Side-chain swaps in a minibinder against an Ornithinimicrobium DUF4760 protein

Target, a DUF4760 domain-containing protein from Ornithinimicrobium: MVLGMLLTMEWIDGVLTFVNLGLAGLVGYVASGRRARQSEARAARSAAVTELRVALRALRDVARRWGRSPGVLDEDVRAAVTEWDQVLELHRHRLPHEMSAALRSVRSAAGEVFGISVLAYVLPQFEEAPLVERDETWQDLLVEYVGYVLAHLGRWGDGDHRAGSDVLDFDRWRQRRSAACGEAS

Starting binder: DLEREKRRRVRAIYRLAREAMSRLPPSDDESYDAIERIEARYIRRILDADDEDELDRIQRELIEELEEVLA

Modelled complex:
């Protein structure tokens, strides 16, 4: 009798309503914390993209003008490569694996084009050596590839997740580009 | 001339190393880092070399070391 009077249907409904309100509050609190972390991640990604794009545009500018403009010296090329290496190392942990590999391939492609150590922090005392003899074809390929990477990096920074995972490294990009040109022939 | 050959060998180092990296899954940061250290070390050896026989020896060693990373 006492037990049944204390557990009426109305009392049970009241307890269940209170428990549901408490659970809804906990879910709302957890969801709010998740949104804050997502916002911070987006901001860090945007900052990384901005700095990487500035360094890549500077690298593309010196690569485009090398041997074609009186204002670009070998030391300007070395400075841009060094800055690129530093900015990449600062941010690459924030990047998808495919994007990180593509950006590393920019470094090694620049090394092949200019014939210098792209890891200048290893050999700073040797960076005054002359750059290699210029190859316009290789130079133009590097300039075009940096533009390709800049476009993907911008799209990824804007929230296009596929841009970060479908980006090709330099060798895969060259192979695709070469196949497209062969088809046109 | 030795200086022209050195420049050709430096370009070969970057090409071989890049081809090796392209065979790795993009998630293998440790192997990518190892190949980049190999690049730097072998470029220094090329630049310091005294004759073409030394350049040939350096390049054979490079290929062997890159194959070990890929193994």
């Amino acid at each position: 009798m006492v037990l049944g009077m204390l557990l009426t249907m109305e009392w049970i409904d009241g307890v269940l309503t209170f428990v549901n309100l408490g659970l809804a509050g906990l879910v709302g609190y957890v969801a709010s914390g998740r949104r804050a972390r997502q916002s911070e991640a987006r901001a860090a990604r945007s900052a990384a993209v901005t700095e990487l794009r500035v360094a890549l545009r500077a690298l593309r500018d010196v690569a485009r003008r090398w041997g074609r403009s009186p204002g670009v010296l070998d030391e300007d090329v070395r400075a841009a490569v060094t800055e690129w290496d530093q900015v990449l190392e600062l941010h690459r942990h924030r990047l998808p694996h495919e994007m990180s590999a593509a950006l590393r391939s920019v470094r090694s492609a620049a090394g092949e084009v200019f014939g210098i150590s792209v890891l200048a922090y290893v050999l700073p005392q040797f960076e005054e050596a002359p750059l290699v003899e210029r190859d316009e074809t290789w130079q133009d390929l590097l300039v075009e590839y940096v533009g390709y990477v800049l476009a993907h990096l911008g799209r990824w920074g804007d929230g296009d997740h596929r841009a970060g995972s479908d980006v090709l490294d330099f060798d895969r990009w060259r192979q695709r580009r070469s196949a497209a040109c062969g088809e046109a022939s | 001339d030795l200086e022209r050959e050195k420049r050709r060998r430096v370009r070969a180092i970057y090409r071989l190393a890049r081809e090796a990296m392209s065979r790795l899954p993009p998630s293998d940061d440790e192997s990518y880092d190892a190949i980049e250290r190999i690049e730097a070390r072998y470029i220094r050896r090329i630049l310091d070399a005294d004759d073409e026989d030394e350049l040939d020896r350096i390049q054979r060693e490079l290929i062997e070391e890159l194959e070990e990373v890929l193994a």

All structures and binding outcomes here were computed, with no experimental measurements behind them.

1. Following R18K/D29W/R44L, predicted binding was reduced. Binder K18 kept arginine's salt bridges to target E112 and D171. W29 lay against target R92, S100 and R104 but gave up the salt bridge to R104, and L44 reached target L123 but no longer F126. Either loss may have mattered. The starting binder remained the working design.

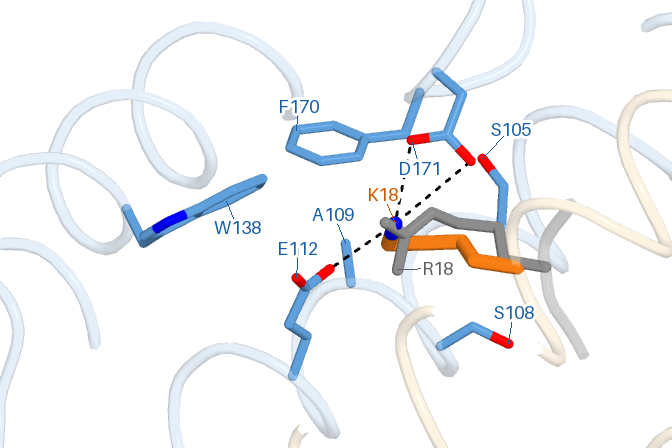
R18K near target E112, F170 and D171, with the old side chain gray, the new one orange and target residues blue. In every panel, a dashed line is a polar contact in that particular model; only those that persist from model to model count as bonds in the text.

2. Y32F gave a likely better binder and became the working design. Removing the hydroxyl left the ring against target A101 and R104, perhaps a better fit for a methyl group and an arginine's hydrocarbon stem. Elsewhere, binder S22 gained a hydrogen bond to target D169, while binder V10 lost touch with target G115 and binder Y14 lost its bond to the target's V118 backbone.

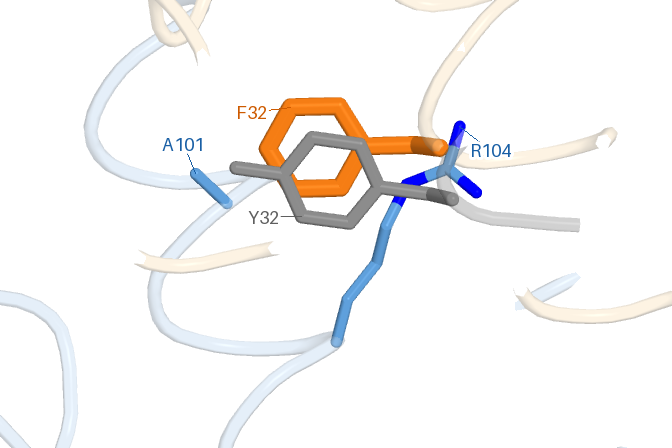
Y32F beside target A101 and R104.

3. Per the model, K6R probably lowered affinity, and it was dropped. Neither side chain made lasting contact with the target from this helix 1 position, so the contacts did not explain the decline.

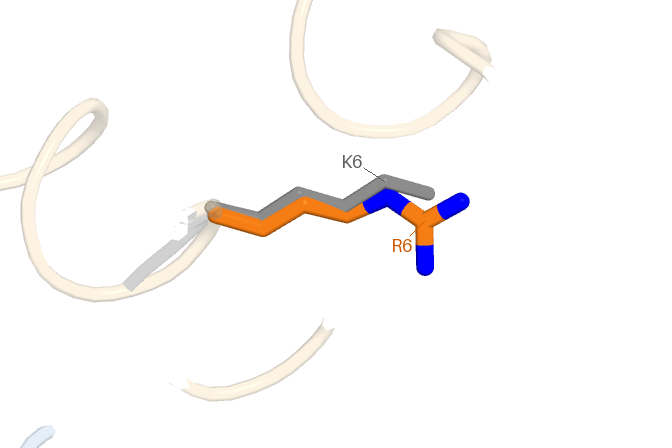
K6R, with the old binder overlaid on the new pose and no target residue close enough to draw.

4. Set against the working design, R7D/D29E/E36D was superior in predicted binding and replaced it. The pose shifted. Binder D7 lost arginine's contact with target V132 but hydrogen-bonded to the backbone of target I116, plausibly accepting from its amide. In helix 2, E29 traded target R104 for a salt bridge to R92 and a hydrogen bond to H97. The shorter D36 kept target R104 and was no longer near the like-charged E89, while binder E39 took over its bridge to R107. No single swap could be credited.

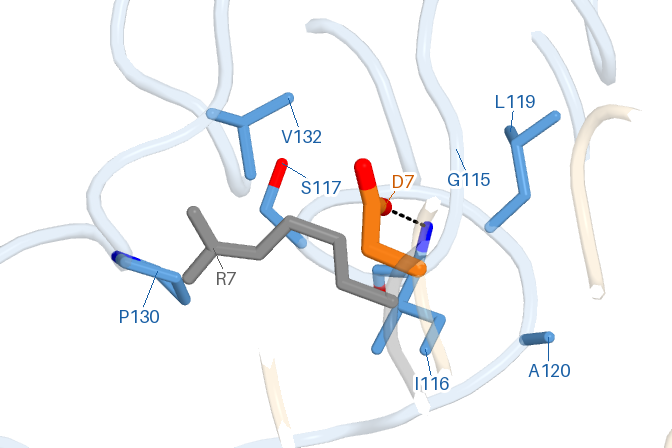
R7D near target G115, I116 and V132.

5. Following R18M, predicted binding was sharply reduced, and the swap was discarded. Methionine still lay along target S108, A109 and F170 but could not form the salt bridges to E112 and D171. The pose moved, and binder S22 lost target D169. A positive charge between those acids appeared to anchor helix 1.

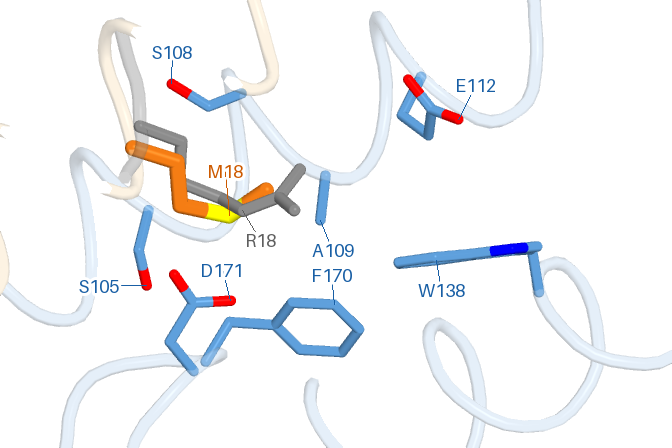
R18M among target S108, E112, F170 and D171.

6. R4S/R11K/D36K was likely on par with the working design in binding and was not kept. Binder S4 lost contact with target L131. K11 hydrogen-bonded to the target backbone at E133 instead of E112 and V113. The reversed charge at K36 sat near target R107 but found a salt bridge to D85, which may have offset losing the one to R104.

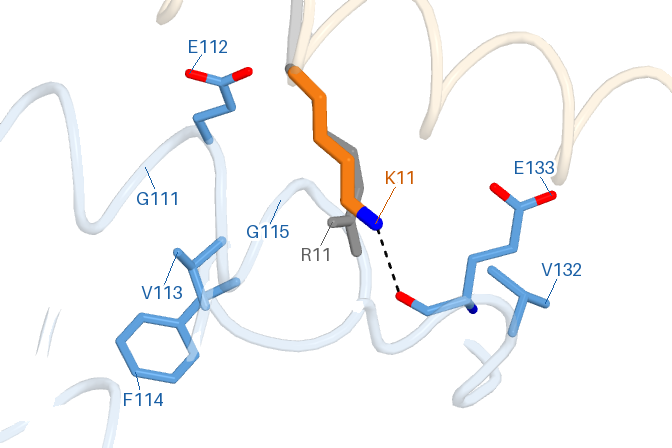
R11K near target E112, V113 and E133.

7. Per the model, D36Y probably lowered affinity greatly, so D36 stayed. Tyrosine lost the salt bridge to target R104 and only grazed R107. Since binder position 36 had formed salt bridges as glutamate, aspartate and lysine, the likely problem was a bulky, neutral ring in a charged patch.

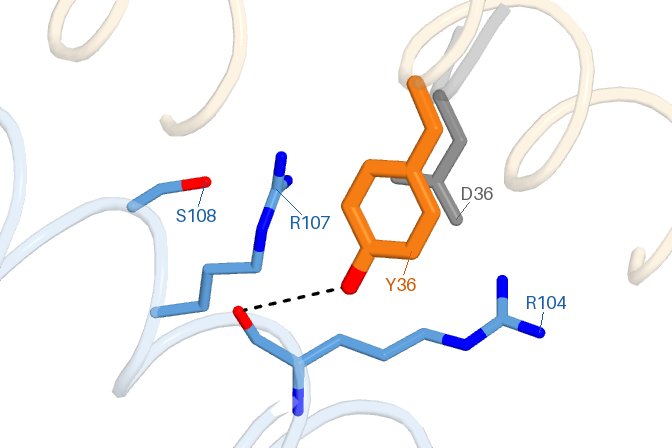
D36Y beside target R104, R107 and S108.

8. The F32I variant was inferior in predicted binding and was set aside. Isoleucine touched target R104 but no longer A101. Being nonpolar was apparently not enough, and the flat ring's reach across both residues seemed to matter.

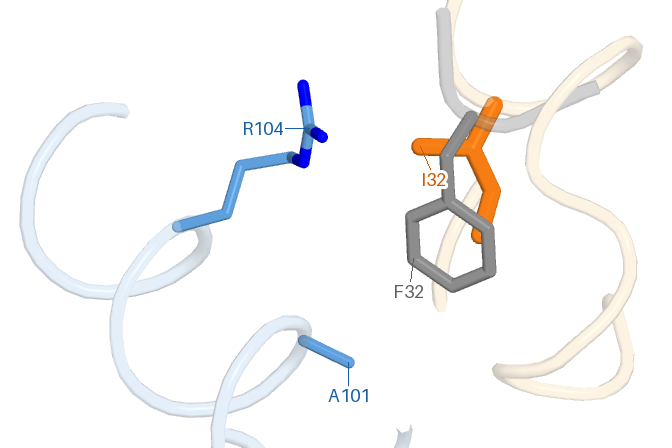
F32I beside target A101 and R104.

9. Following S27N, predicted binding was essentially unaltered, and serine was retained. Both small polar side chains rested against target H97 from the binder's loop. Binder R11 lost its bond to the backbone of target E112, and binder E29 no longer lay against H97, at no evident cost.

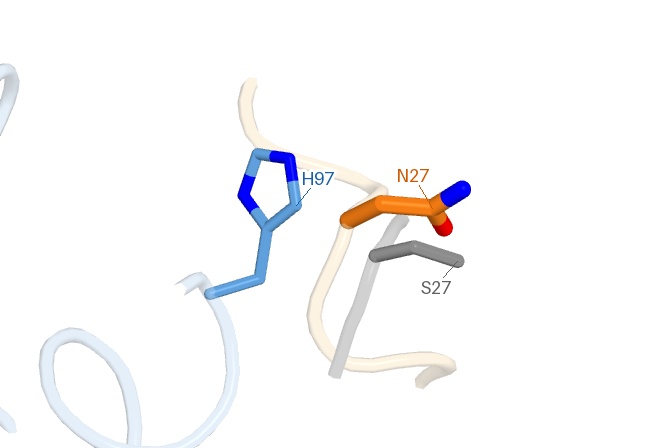
S27N beside target H97.

10. E19S/L24E/L47M gave a likely much poorer binder and was dropped. Binder S19 only brushed target D171, as glutamate had, and E24 lost leucine's glancing contact with R172. M47 extended from target I116 to L123 and F126, yet binder R18 lost target A109, and binder P26 lost H97 and E98. A charge at position 24 may have unsettled the loop, but the swaps were not separated.

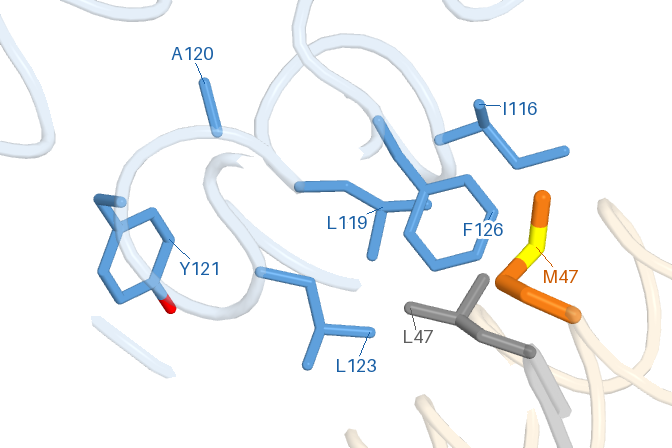
L47M near target I116, L123 and F126.

11. Per the model, E3L/M21Q/P26T probably boosted affinity, and it became the working design. Binder L3 gave target F126 a nonpolar neighbor in place of an acid. Q21 just reached target R104, where methionine had made no lasting contact, and T26 added target A101 to proline's contacts with H97 and E98. Binder E39 also gained a hydrogen bond to target S108. The gain could be assigned only to the group.

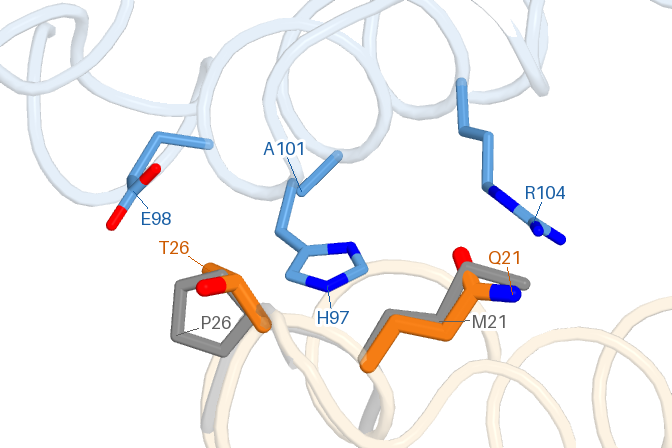
P26T and M21Q near target H97, E98, A101 and R104.

12. The T26P/I43L/R44Q variant was indistinguishable from the working design in predicted binding and was not adopted. Restoring proline removed the contact with target A101, and binder E39 lost its bond to target S108. Binder L43 met target L119 as isoleucine had, while Q44 skimmed L123 and Q125. Threonine at 26 therefore looked dispensable, unless the other swaps compensated.

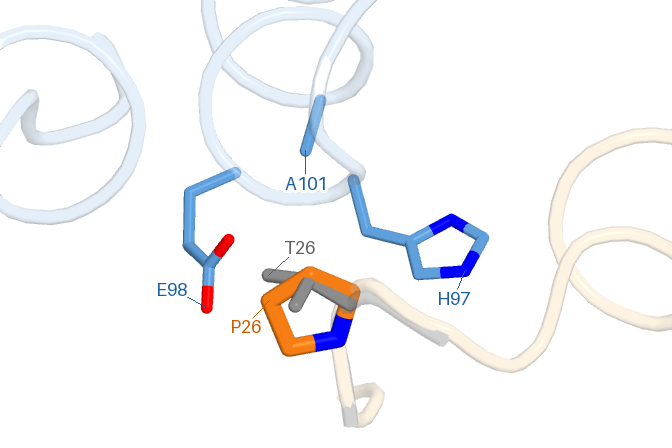
T26P beside target H97, E98 and A101.

13. Following Y14F/T26P/D48Y, predicted binding was about the same, and the working design stood. Binder F14 still covered target S108, G111 and E112 but missed L119, suggesting that the ring mattered more than the hydroxyl. P26 again lost target A101. New links may have balanced these losses: binder Y48 hydrogen-bonded to target Q125, and binder R8 formed a salt bridge with target E133.

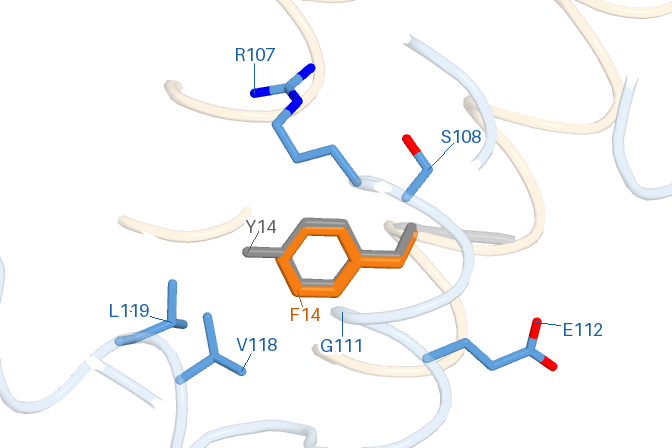
Y14F near target S108, G111, E112 and L119.

14. E19D/Q21K/S22D gave a likely far poorer binder and was discarded. It could not be placed reliably on the target, so only the old contacts offered clues. Binder S22 had hydrogen-bonded to target D169 and, through backbone, to R172. An aspartate there would face a like charge in D169, as could binder K21 near target R104, while D19 kept an acid where E19 had been close to target D171.

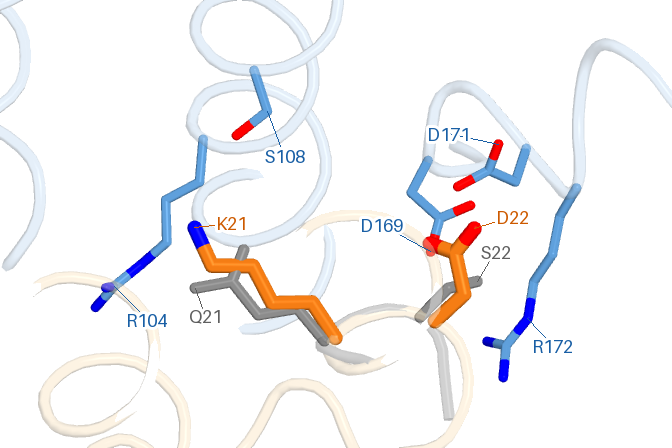
S22D and Q21K, overlaid on the earlier design's pose, near target R104, D169 and R172.

15. Per the model, D7E/R11K/D33N probably lowered affinity, and none of the swaps was kept. Binder E7 retained the bond to the backbone of target I116 and added contact with G115 and V132. K11 lost arginine's backbone bonds to target E112 and V113, and N33 reduced the salt bridges with target R92 and R104 to hydrogen bonds. Binder R15 also lost its bridge to target E112. Weaker polar pairing was a plausible cause, though R11K had been tolerated within design 6.

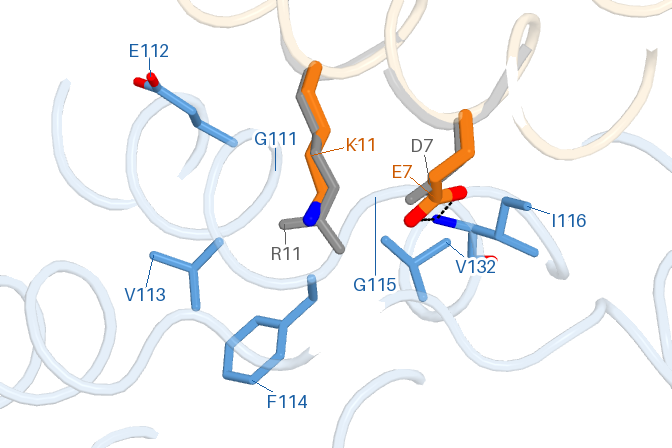
R11K and D7E near target E112, V113, G115 and I116.

16. The D7W variant was far inferior in predicted binding, so D7 stayed. Tryptophan spread across target G115, I116, F126, A129 and V132 but lost the hydrogen bond to the I116 backbone. Binder V10 lost contact with target I116, R11 its bond to V113, and R15 its bridge to E112. The bulky ring probably disturbed helix 1, outweighing new salt bridges from binder E29 to target R92 and R104.

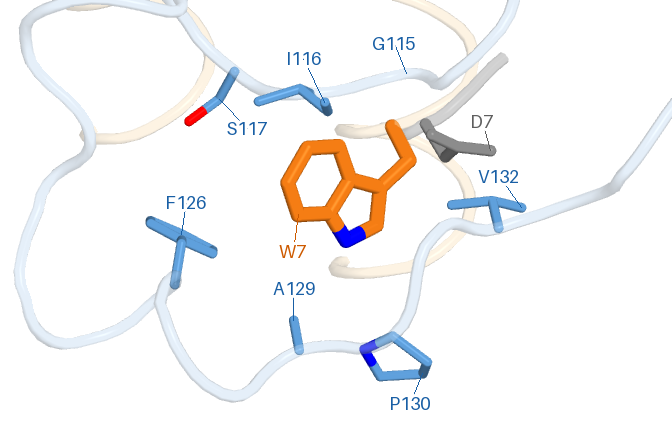
D7W among target G115, I116, F126 and V132.

17. Following L3E/S22I/R44E, predicted binding was greatly reduced, and the variant was dropped. No dependable binding arrangement emerged. Binder E3 undid the nonpolar pairing with target F126, I22 lacked a hydroxyl for target D169, and E44 replaced an arginine with no lasting contact. Since earlier designs had tolerated E3, and design 14 had also lost its placement when S22 changed, serine's removal was the main suspect, though it was never tested alone.

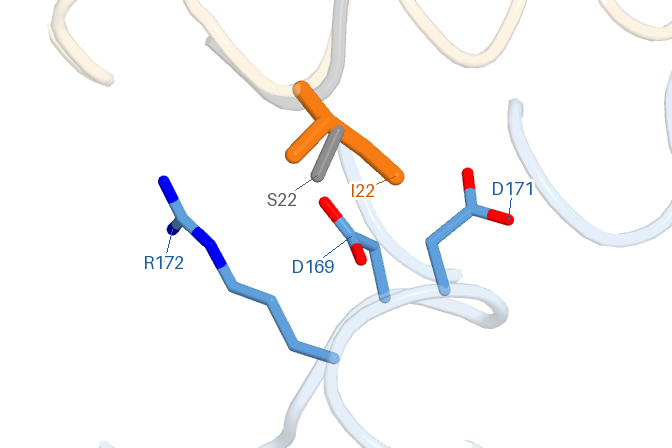
S22I, overlaid on the earlier design's pose, near target D169, D171 and R172.

The best overall was design 11, which carried E3L/R7D/M21Q/P26T/D29E/Y32F/E36D. It had a confidently modelled interface and was predicted to bind far better than the starting binder.

Final binder: DLLREKDRRVRAIYRLAREAQSRLPTSDEESFDAIDRIEARYIRRILDADDEDELDRIQRELIEELEEVLA

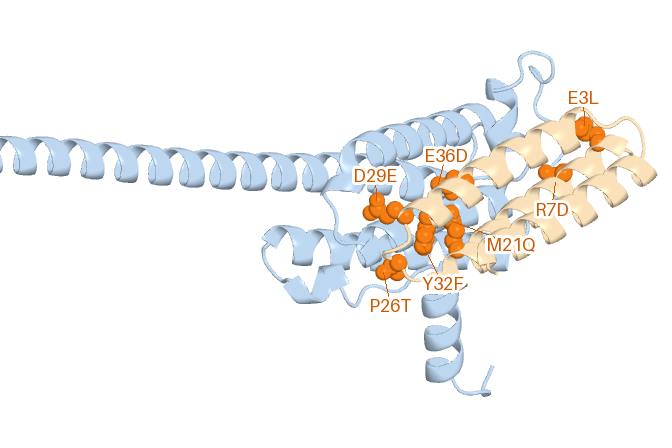
The final complex, with the target pale blue, the binder pale orange and side chains that differ from the start as orange spheres.

On binder helix 1, the predictions favored a positive charge at 18, where arginine bridged target E112 and D171, and probably a serine at 22 for target D169. They also favored a small hydrogen-bond acceptor at 7 for the backbone of target I116. The best design added R11 and R15 around target E112 and an aromatic ring at 14 over G111.

On helix 2, they favored phenylalanine at 32 across target A101 and R104, with acids at 29, 33, 36 and 39 facing target R92, H97, R104 and R107. Nonpolar binder residues at 3, 10, 43 and 47 covered the patch formed by target I116, L119 and F126. Binder positions 26 and 27 appeared more forgiving.

The predictions argued against removing the charge at binder position 18, placing bulky aromatics at 7 or 36, replacing the ring at 32 with isoleucine and, less certainly, changing S22. Extra contact area did not appear to repay the loss of a well-placed salt bridge or hydrogen bond.